Client: The target is a YggU family protein from Blumeria, possibly just one domain of it: MFTTPYRKISAIKYIGNRILLQCQIKTGVAMVRSGIISVSDDQVKIGVIAQPRDSEANSEVCRVLSELFKCPMSDVEIVRGHKSRVKRLAIMQIGVKWGDNVEKITTEIRNKLEQAVNK

My starting nanobody is: EVQLVESGGGLVQPGGSLRLSCAASDYTFSNLLIGWYRQAPGKGREFVAAISDSGRINYADSVKGRFTISRDNSKNTVYLQMNSLRAEDTAVYYCAAVNVDNLSTTYWGQGTQVTVSS

Where does it sit?

Consultant: On a site made mostly of strands. The target offers hydrophobic Ile15, Leu20, Val79 and Met92, a loop at Gly16 and Asn17, basic Lys13, Arg18, Arg80 and Arg88, and acidic Asp75 and Glu77. Each effect reflects how a model rates the interface, so structures and outcomes alike are computed, not measured. Numbering is sequential along each chain, without an antibody scheme.

Client: The binder's Ser54, in CDR2, hydrogen-bonds to target Glu77. What does S54K do?

Consultant: It is predicted to be neutral and is not kept. Lysine loses that bond and lies near the like charge of target Arg80, while binder Leu33 gains contact with target Ile15. These changes may offset each other.

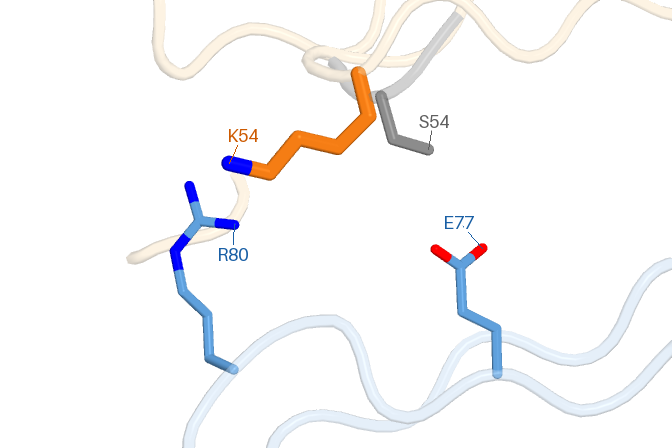
S54K beside target Glu77 and Arg80, with the old side chain gray, the new one orange and target residues blue. Each close-up shows one of several predicted models, with close polar atoms joined by dashes; the discussion ignores those that don't recur across predictions.

Client: What about L33F+A97S? Leu33 in CDR1 rests against target Arg18, and Ala97 in CDR3 grazes target Ile15.

Consultant: That variant comes out behind the starting design in the prediction, with no reliable placement on the target. The ring may be too bulky, or serine too polar, but their effects cannot be separated.

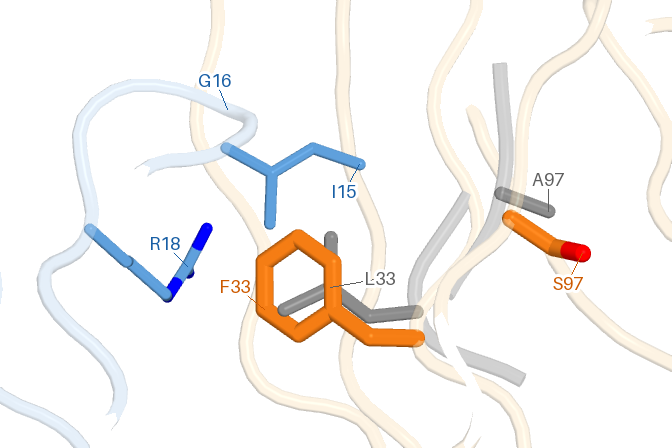
L33F+A97S with target Ile15, Gly16 and Arg18.

Client: And N31S+T106D? Asn31 in CDR1 hydrogen-bonds to target Arg80, and Thr106 in CDR3 to target Lys13.

Consultant: By the model, it is far less likely to bind. An aspartate near a lysine sounds attractive, but there is no dependable structure to explain the loss or assign it to either substitution.

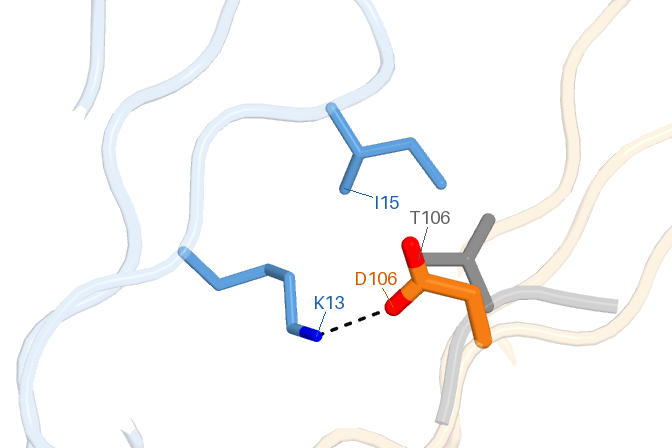
T106D with target Lys13 and Ile15.

Client: How does L33V+S54T fare, given that the old residues touch target Arg18 and Glu77, respectively?

Consultant: It comes out far ahead in the prediction and becomes the best design so far. Val33 lies against target Ile15, and Thr54 keeps the bond to Glu77. Binder Val98 and Leu103 gain contact with target Leu20 and Leu21, respectively, while binder Thr106 loses its bond to Lys13. The shorter valine may let the hydrophobic surfaces settle together, though the credit belongs to the pair.

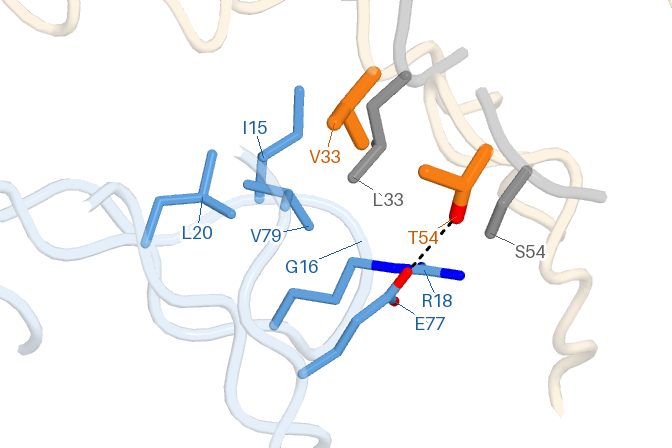
L33V+S54T with target Ile15, Arg18, Leu20, Glu77 and Val79.

Client: Building on that, what about S52Q? Ser52 in CDR2 only brushes target Arg18.

Consultant: It is predicted to be strongly deleterious, and the model cannot place the binder with confidence. A residue making little contact may still have little room to grow.

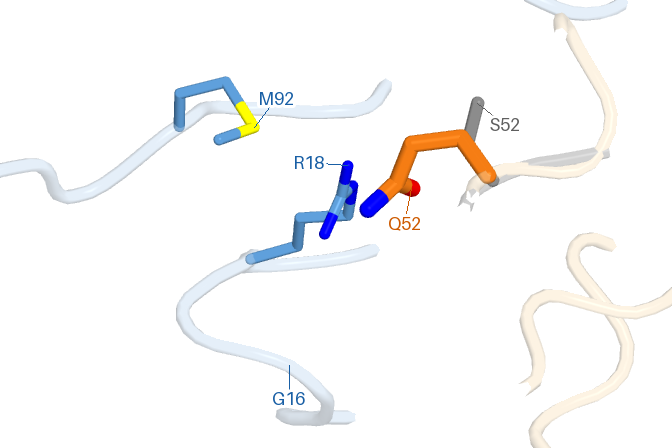
S52Q laid onto the earlier design's pose, with target Gly16, Arg18 and Met92.

Client: And S52H, at that same serine beside target Arg18?

Consultant: This falls far behind the best design so far in the prediction, again without a trustworthy pose. Glutamine and histidine differ chemically but are both larger than serine, which suggests crowding.

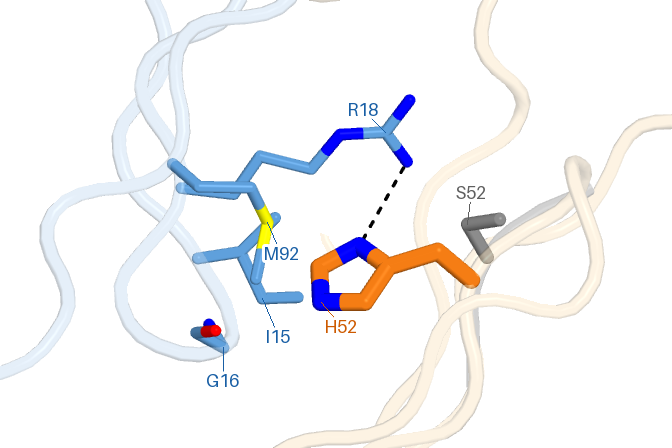
S52H with target Ile15, Gly16, Arg18 and Met92.

Client: N31D+T54H replaces the binder's hydrogen-bond partners for target Arg80 and Glu77. What happens?

Consultant: The prediction is about level, so neither is kept. Asp31 forms a salt bridge with Arg80, and binder Val100 also meets that arginine. His54 gives up the Glu77 bond and leans on target Val79. A gain at one position could be masking a loss at the other.

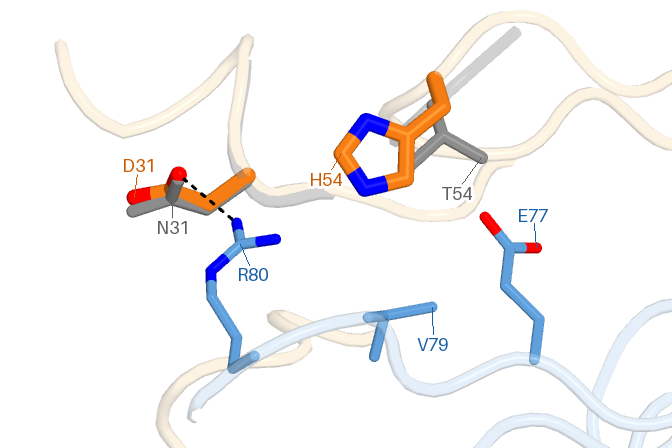
N31D+T54H with target Glu77, Val79 and Arg80.

Client: Asp53 in CDR2 has a salt bridge with target Arg80. What does D53N do?

Consultant: It is predicted to be beneficial and is carried forward. Asn53 trades the salt bridge for a hydrogen bond to the backbone of target Val79. Binder Thr54 now nestles against target Glu77 and Val79, and binder Val33 reaches target Leu20. Unlike aspartate, asparagine has a side chain that can donate a hydrogen bond, which may seat the loop better against this strand.

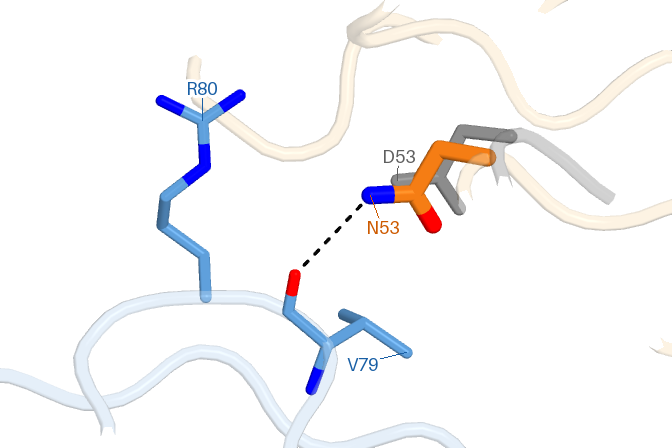
D53N with target Val79 and Arg80.

Client: What of N53Y+I57Y? Asn53 has that backbone bond, and Ile57, also in CDR2, lightly touches target Arg18 and Met92.

Consultant: The variant is much less likely to bind, by the model. Tyr53 still bonds to the target's Val79 backbone and adds packing and a hydrogen bond with Arg80, while Tyr57 hardly engages. However, the packing just gained by binder Val33 and Thr54 disappears. One or both rings may prop the surfaces apart.

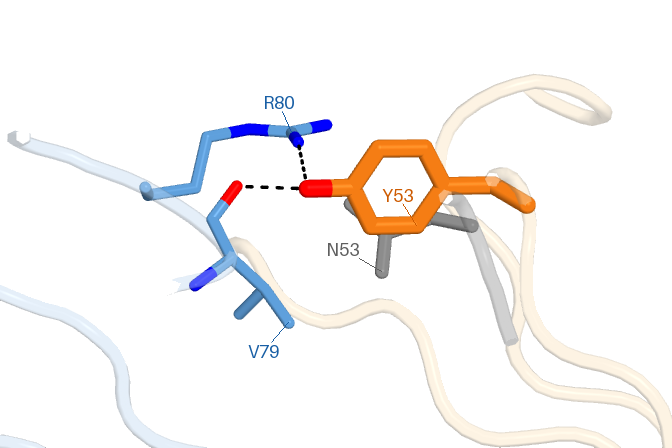
N53Y with target Val79 and Arg80.

Client: Ala50 in CDR2 sits against target Gly16. How about A50H?

Consultant: That comes out far behind in the prediction, with no convincing arrangement of the complex. Glycine lets a partner approach its backbone closely, so a methyl group probably fits where a ring cannot.

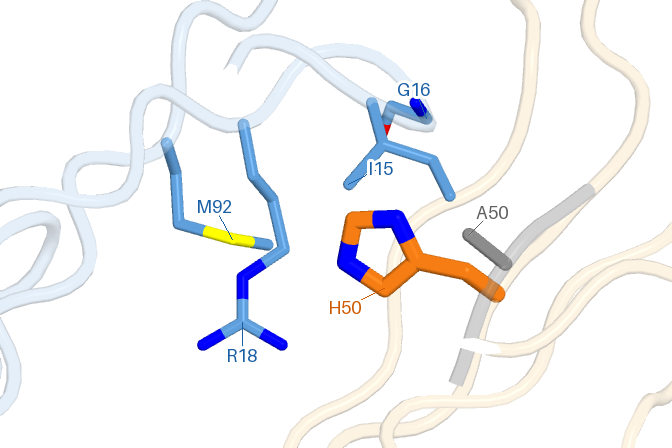
A50H with target Ile15, Gly16, Arg18 and Met92.

Client: And V33L+N58S? Val33 touches target Ile15 and Leu20. Asn58 in CDR2 hydrogen-bonds to the target's Gly16 backbone and Arg18, and rests on its Met92.

Consultant: The pair is predicted to be neutral and is not adopted. Leu33 contacts target Arg18 and Leu20, while Ser58 keeps both hydrogen bonds but leaves Met92. Nearby packing shows both gains and a loss. Leucine is tolerated in this setting, so valine's size alone may not explain the earlier improvement.

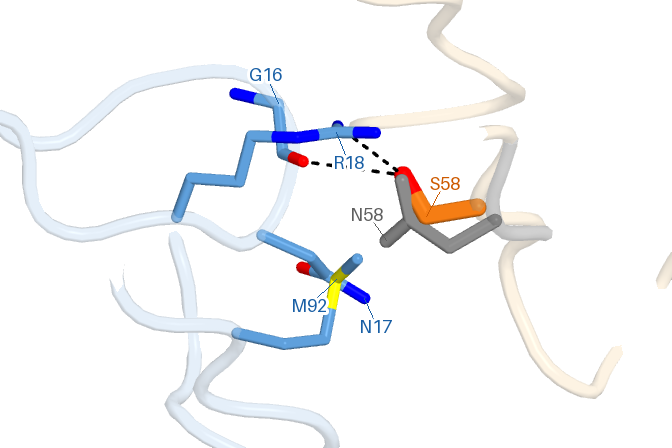
N58S with target Gly16, Asn17, Arg18 and Met92.

Client: What about N31F+V100I? Asn31 bonds to target Arg80. Val100 in CDR3 touches target Val79, and its backbone bonds to target Arg88.

Consultant: By the model, binding is about as likely as before, so the best design so far stands. Both new side chains lie against Arg80, and Ile100 retains valine's contacts. Packing along the arginine may compensate for the lost hydrogen bond.

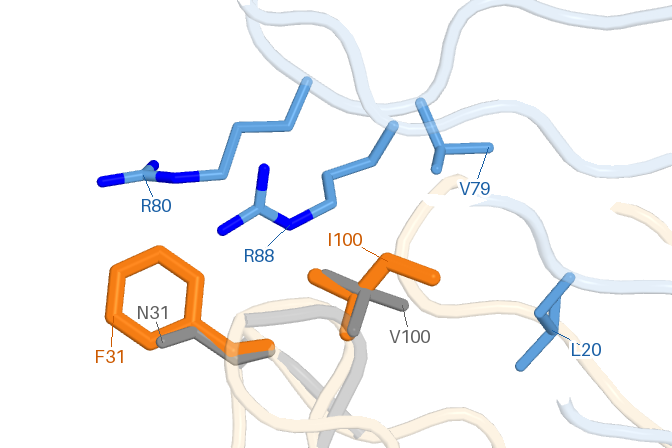
N31F+V100I with target Leu20, Val79, Arg80 and Arg88.

Client: Leu103 in CDR3 contacts target Ile12, Lys13, Leu20 and Leu21, and its backbone bonds to that lysine. What does L103Y do?

Consultant: It is predicted to be highly deleterious, leaving the binder's position uncertain. Leucine appears to fill a mostly hydrophobic hollow that may not accommodate tyrosine's longer, flat shape and hydroxyl.

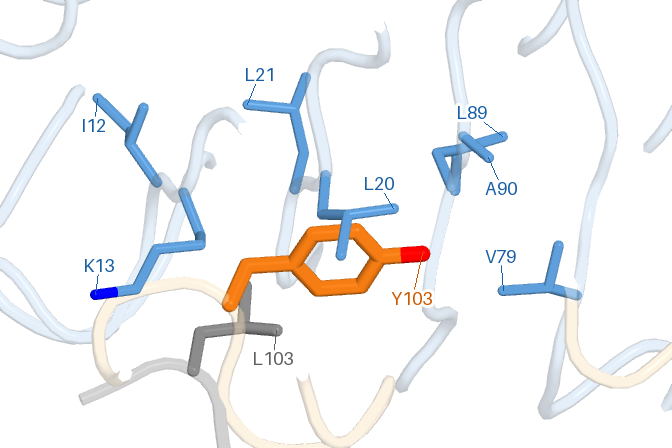
L103Y laid onto the earlier design's pose, with target Ile12, Lys13, Leu20 and Leu21.

Client: And N58Y+V98F? Asn58 engages target Gly16, Arg18 and Met92, while Val98 in CDR3 meets target Lys13, Ile15 and Leu20.

Consultant: The prediction puts it far behind and offers no reliable pose. Both positions already have close neighbors, so crowding is plausible, though either ring could be responsible.

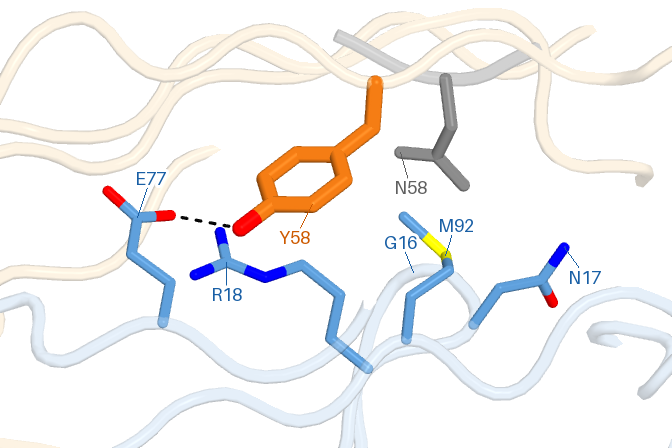
N58Y with target Gly16, Asn17, Arg18, Glu77 and Met92.

Client: How does N31S+S52G fare? Asn31 bonds to target Arg80, and Ser52 skims target Arg18 and Glu77.

Consultant: It is more likely to bind, by the model, and becomes the best design so far. Ser31 keeps the Arg80 bond and Gly52 scarcely meets Arg18, so the contacts don't explain the gain. Glycine might relieve crowding or let the loop bend, but neither substitution is isolated. Serine's acceptability here also casts suspicion on T106D in the earlier pair, although the background differs.

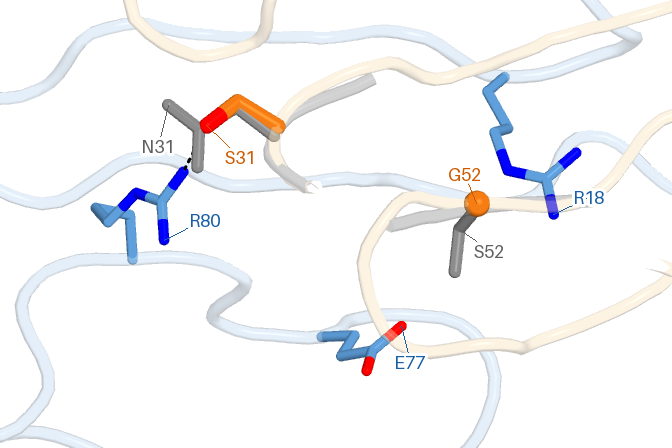
N31S+S52G with target Arg18, Glu77 and Arg80.

Client: Ser104 in CDR3 makes only glancing contact with target Lys8, Ser10 and Lys13. What about S104F?

Consultant: It is predicted to be strongly deleterious, with no well-defined complex. A large hydrophobic ring may suit neither the space nor these polar neighbors.

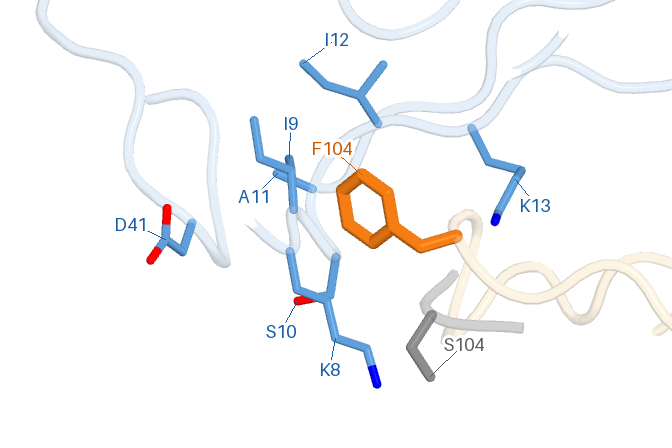
S104F laid onto the earlier design's pose, with target Lys8, Ser10, Ala11 and Lys13.

Client: And A50W+T106I? Ala50 rests on target Gly16, and Thr106 now just grazes target Lys13 and Ile15.

Consultant: That variant comes out far behind in the prediction and cannot be placed reliably. Crowding by tryptophan would agree with the A50H result, though Ile106 may contribute.

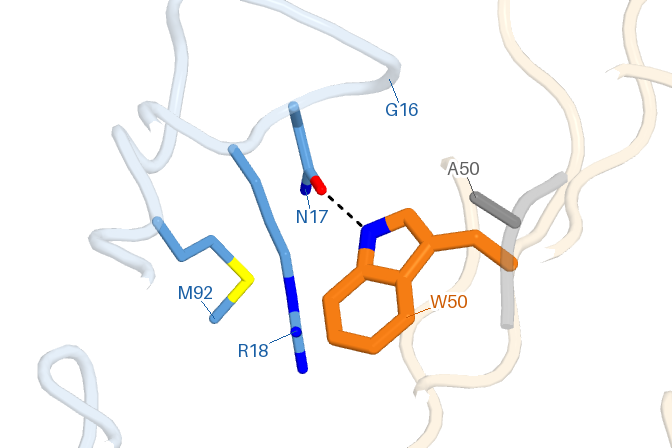
A50W with target Gly16, Asn17, Arg18 and Met92.

Client: Which design is best overall?

Consultant: The one carrying N31S+L33V+S52G+D53N+S54T. It comes out far ahead of the start in the prediction, with a confidently modelled interface. Its sequence is: EVQLVESGGGLVQPGGSLRLSCAASDYTFSSLVIGWYRQAPGKGREFVAAIGNTGRINYADSVKGRFTISRDNSKNTVYLQMNSLRAEDTAVYYCAAVNVDNLSTTYWGQGTQVTVSS

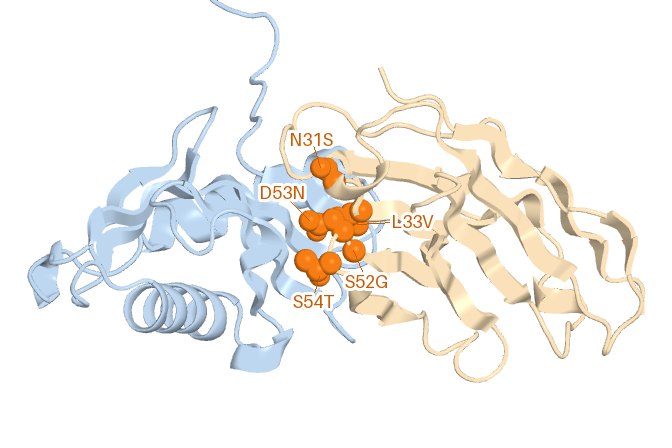
The final complex, with the target pale blue, the binder pale orange and side chains that differ from the start as orange spheres.

Client: So what does this target want from a binder?

Consultant: The predictions favor aliphatic side chains on its hydrophobic strands: binder Val33 and Val98 against target Ile15 and Leu20, Val100 against target Val79, and Leu103 among target Ile12, Leu20 and Leu21.

Around these, they favor compact hydrogen-bonding residues: Ser31 for target Arg80, Asn53 for the target's Val79 backbone, Thr54 for target Glu77, and Asn58 for target Gly16 and Arg18. Binder positions 31 and 54 appear fairly tolerant, while at 53 the neutral amide is preferred to a salt-bridging acid.

Other modelled contacts are untested by substitution. Framework Tyr37 and Phe47 hold the target's Gly16 loop, binder Arg56 pairs with target Asp75, and binder Asp101 pairs with target Arg80 and Arg88.

The predictions favor keeping binder positions 50 and 52 very small and avoiding aromatic rings at 103 and 104. Rings at 33, 53, 57, 58 and 98, and aspartate at 106, are also suspect, though that evidence comes only from paired substitutions.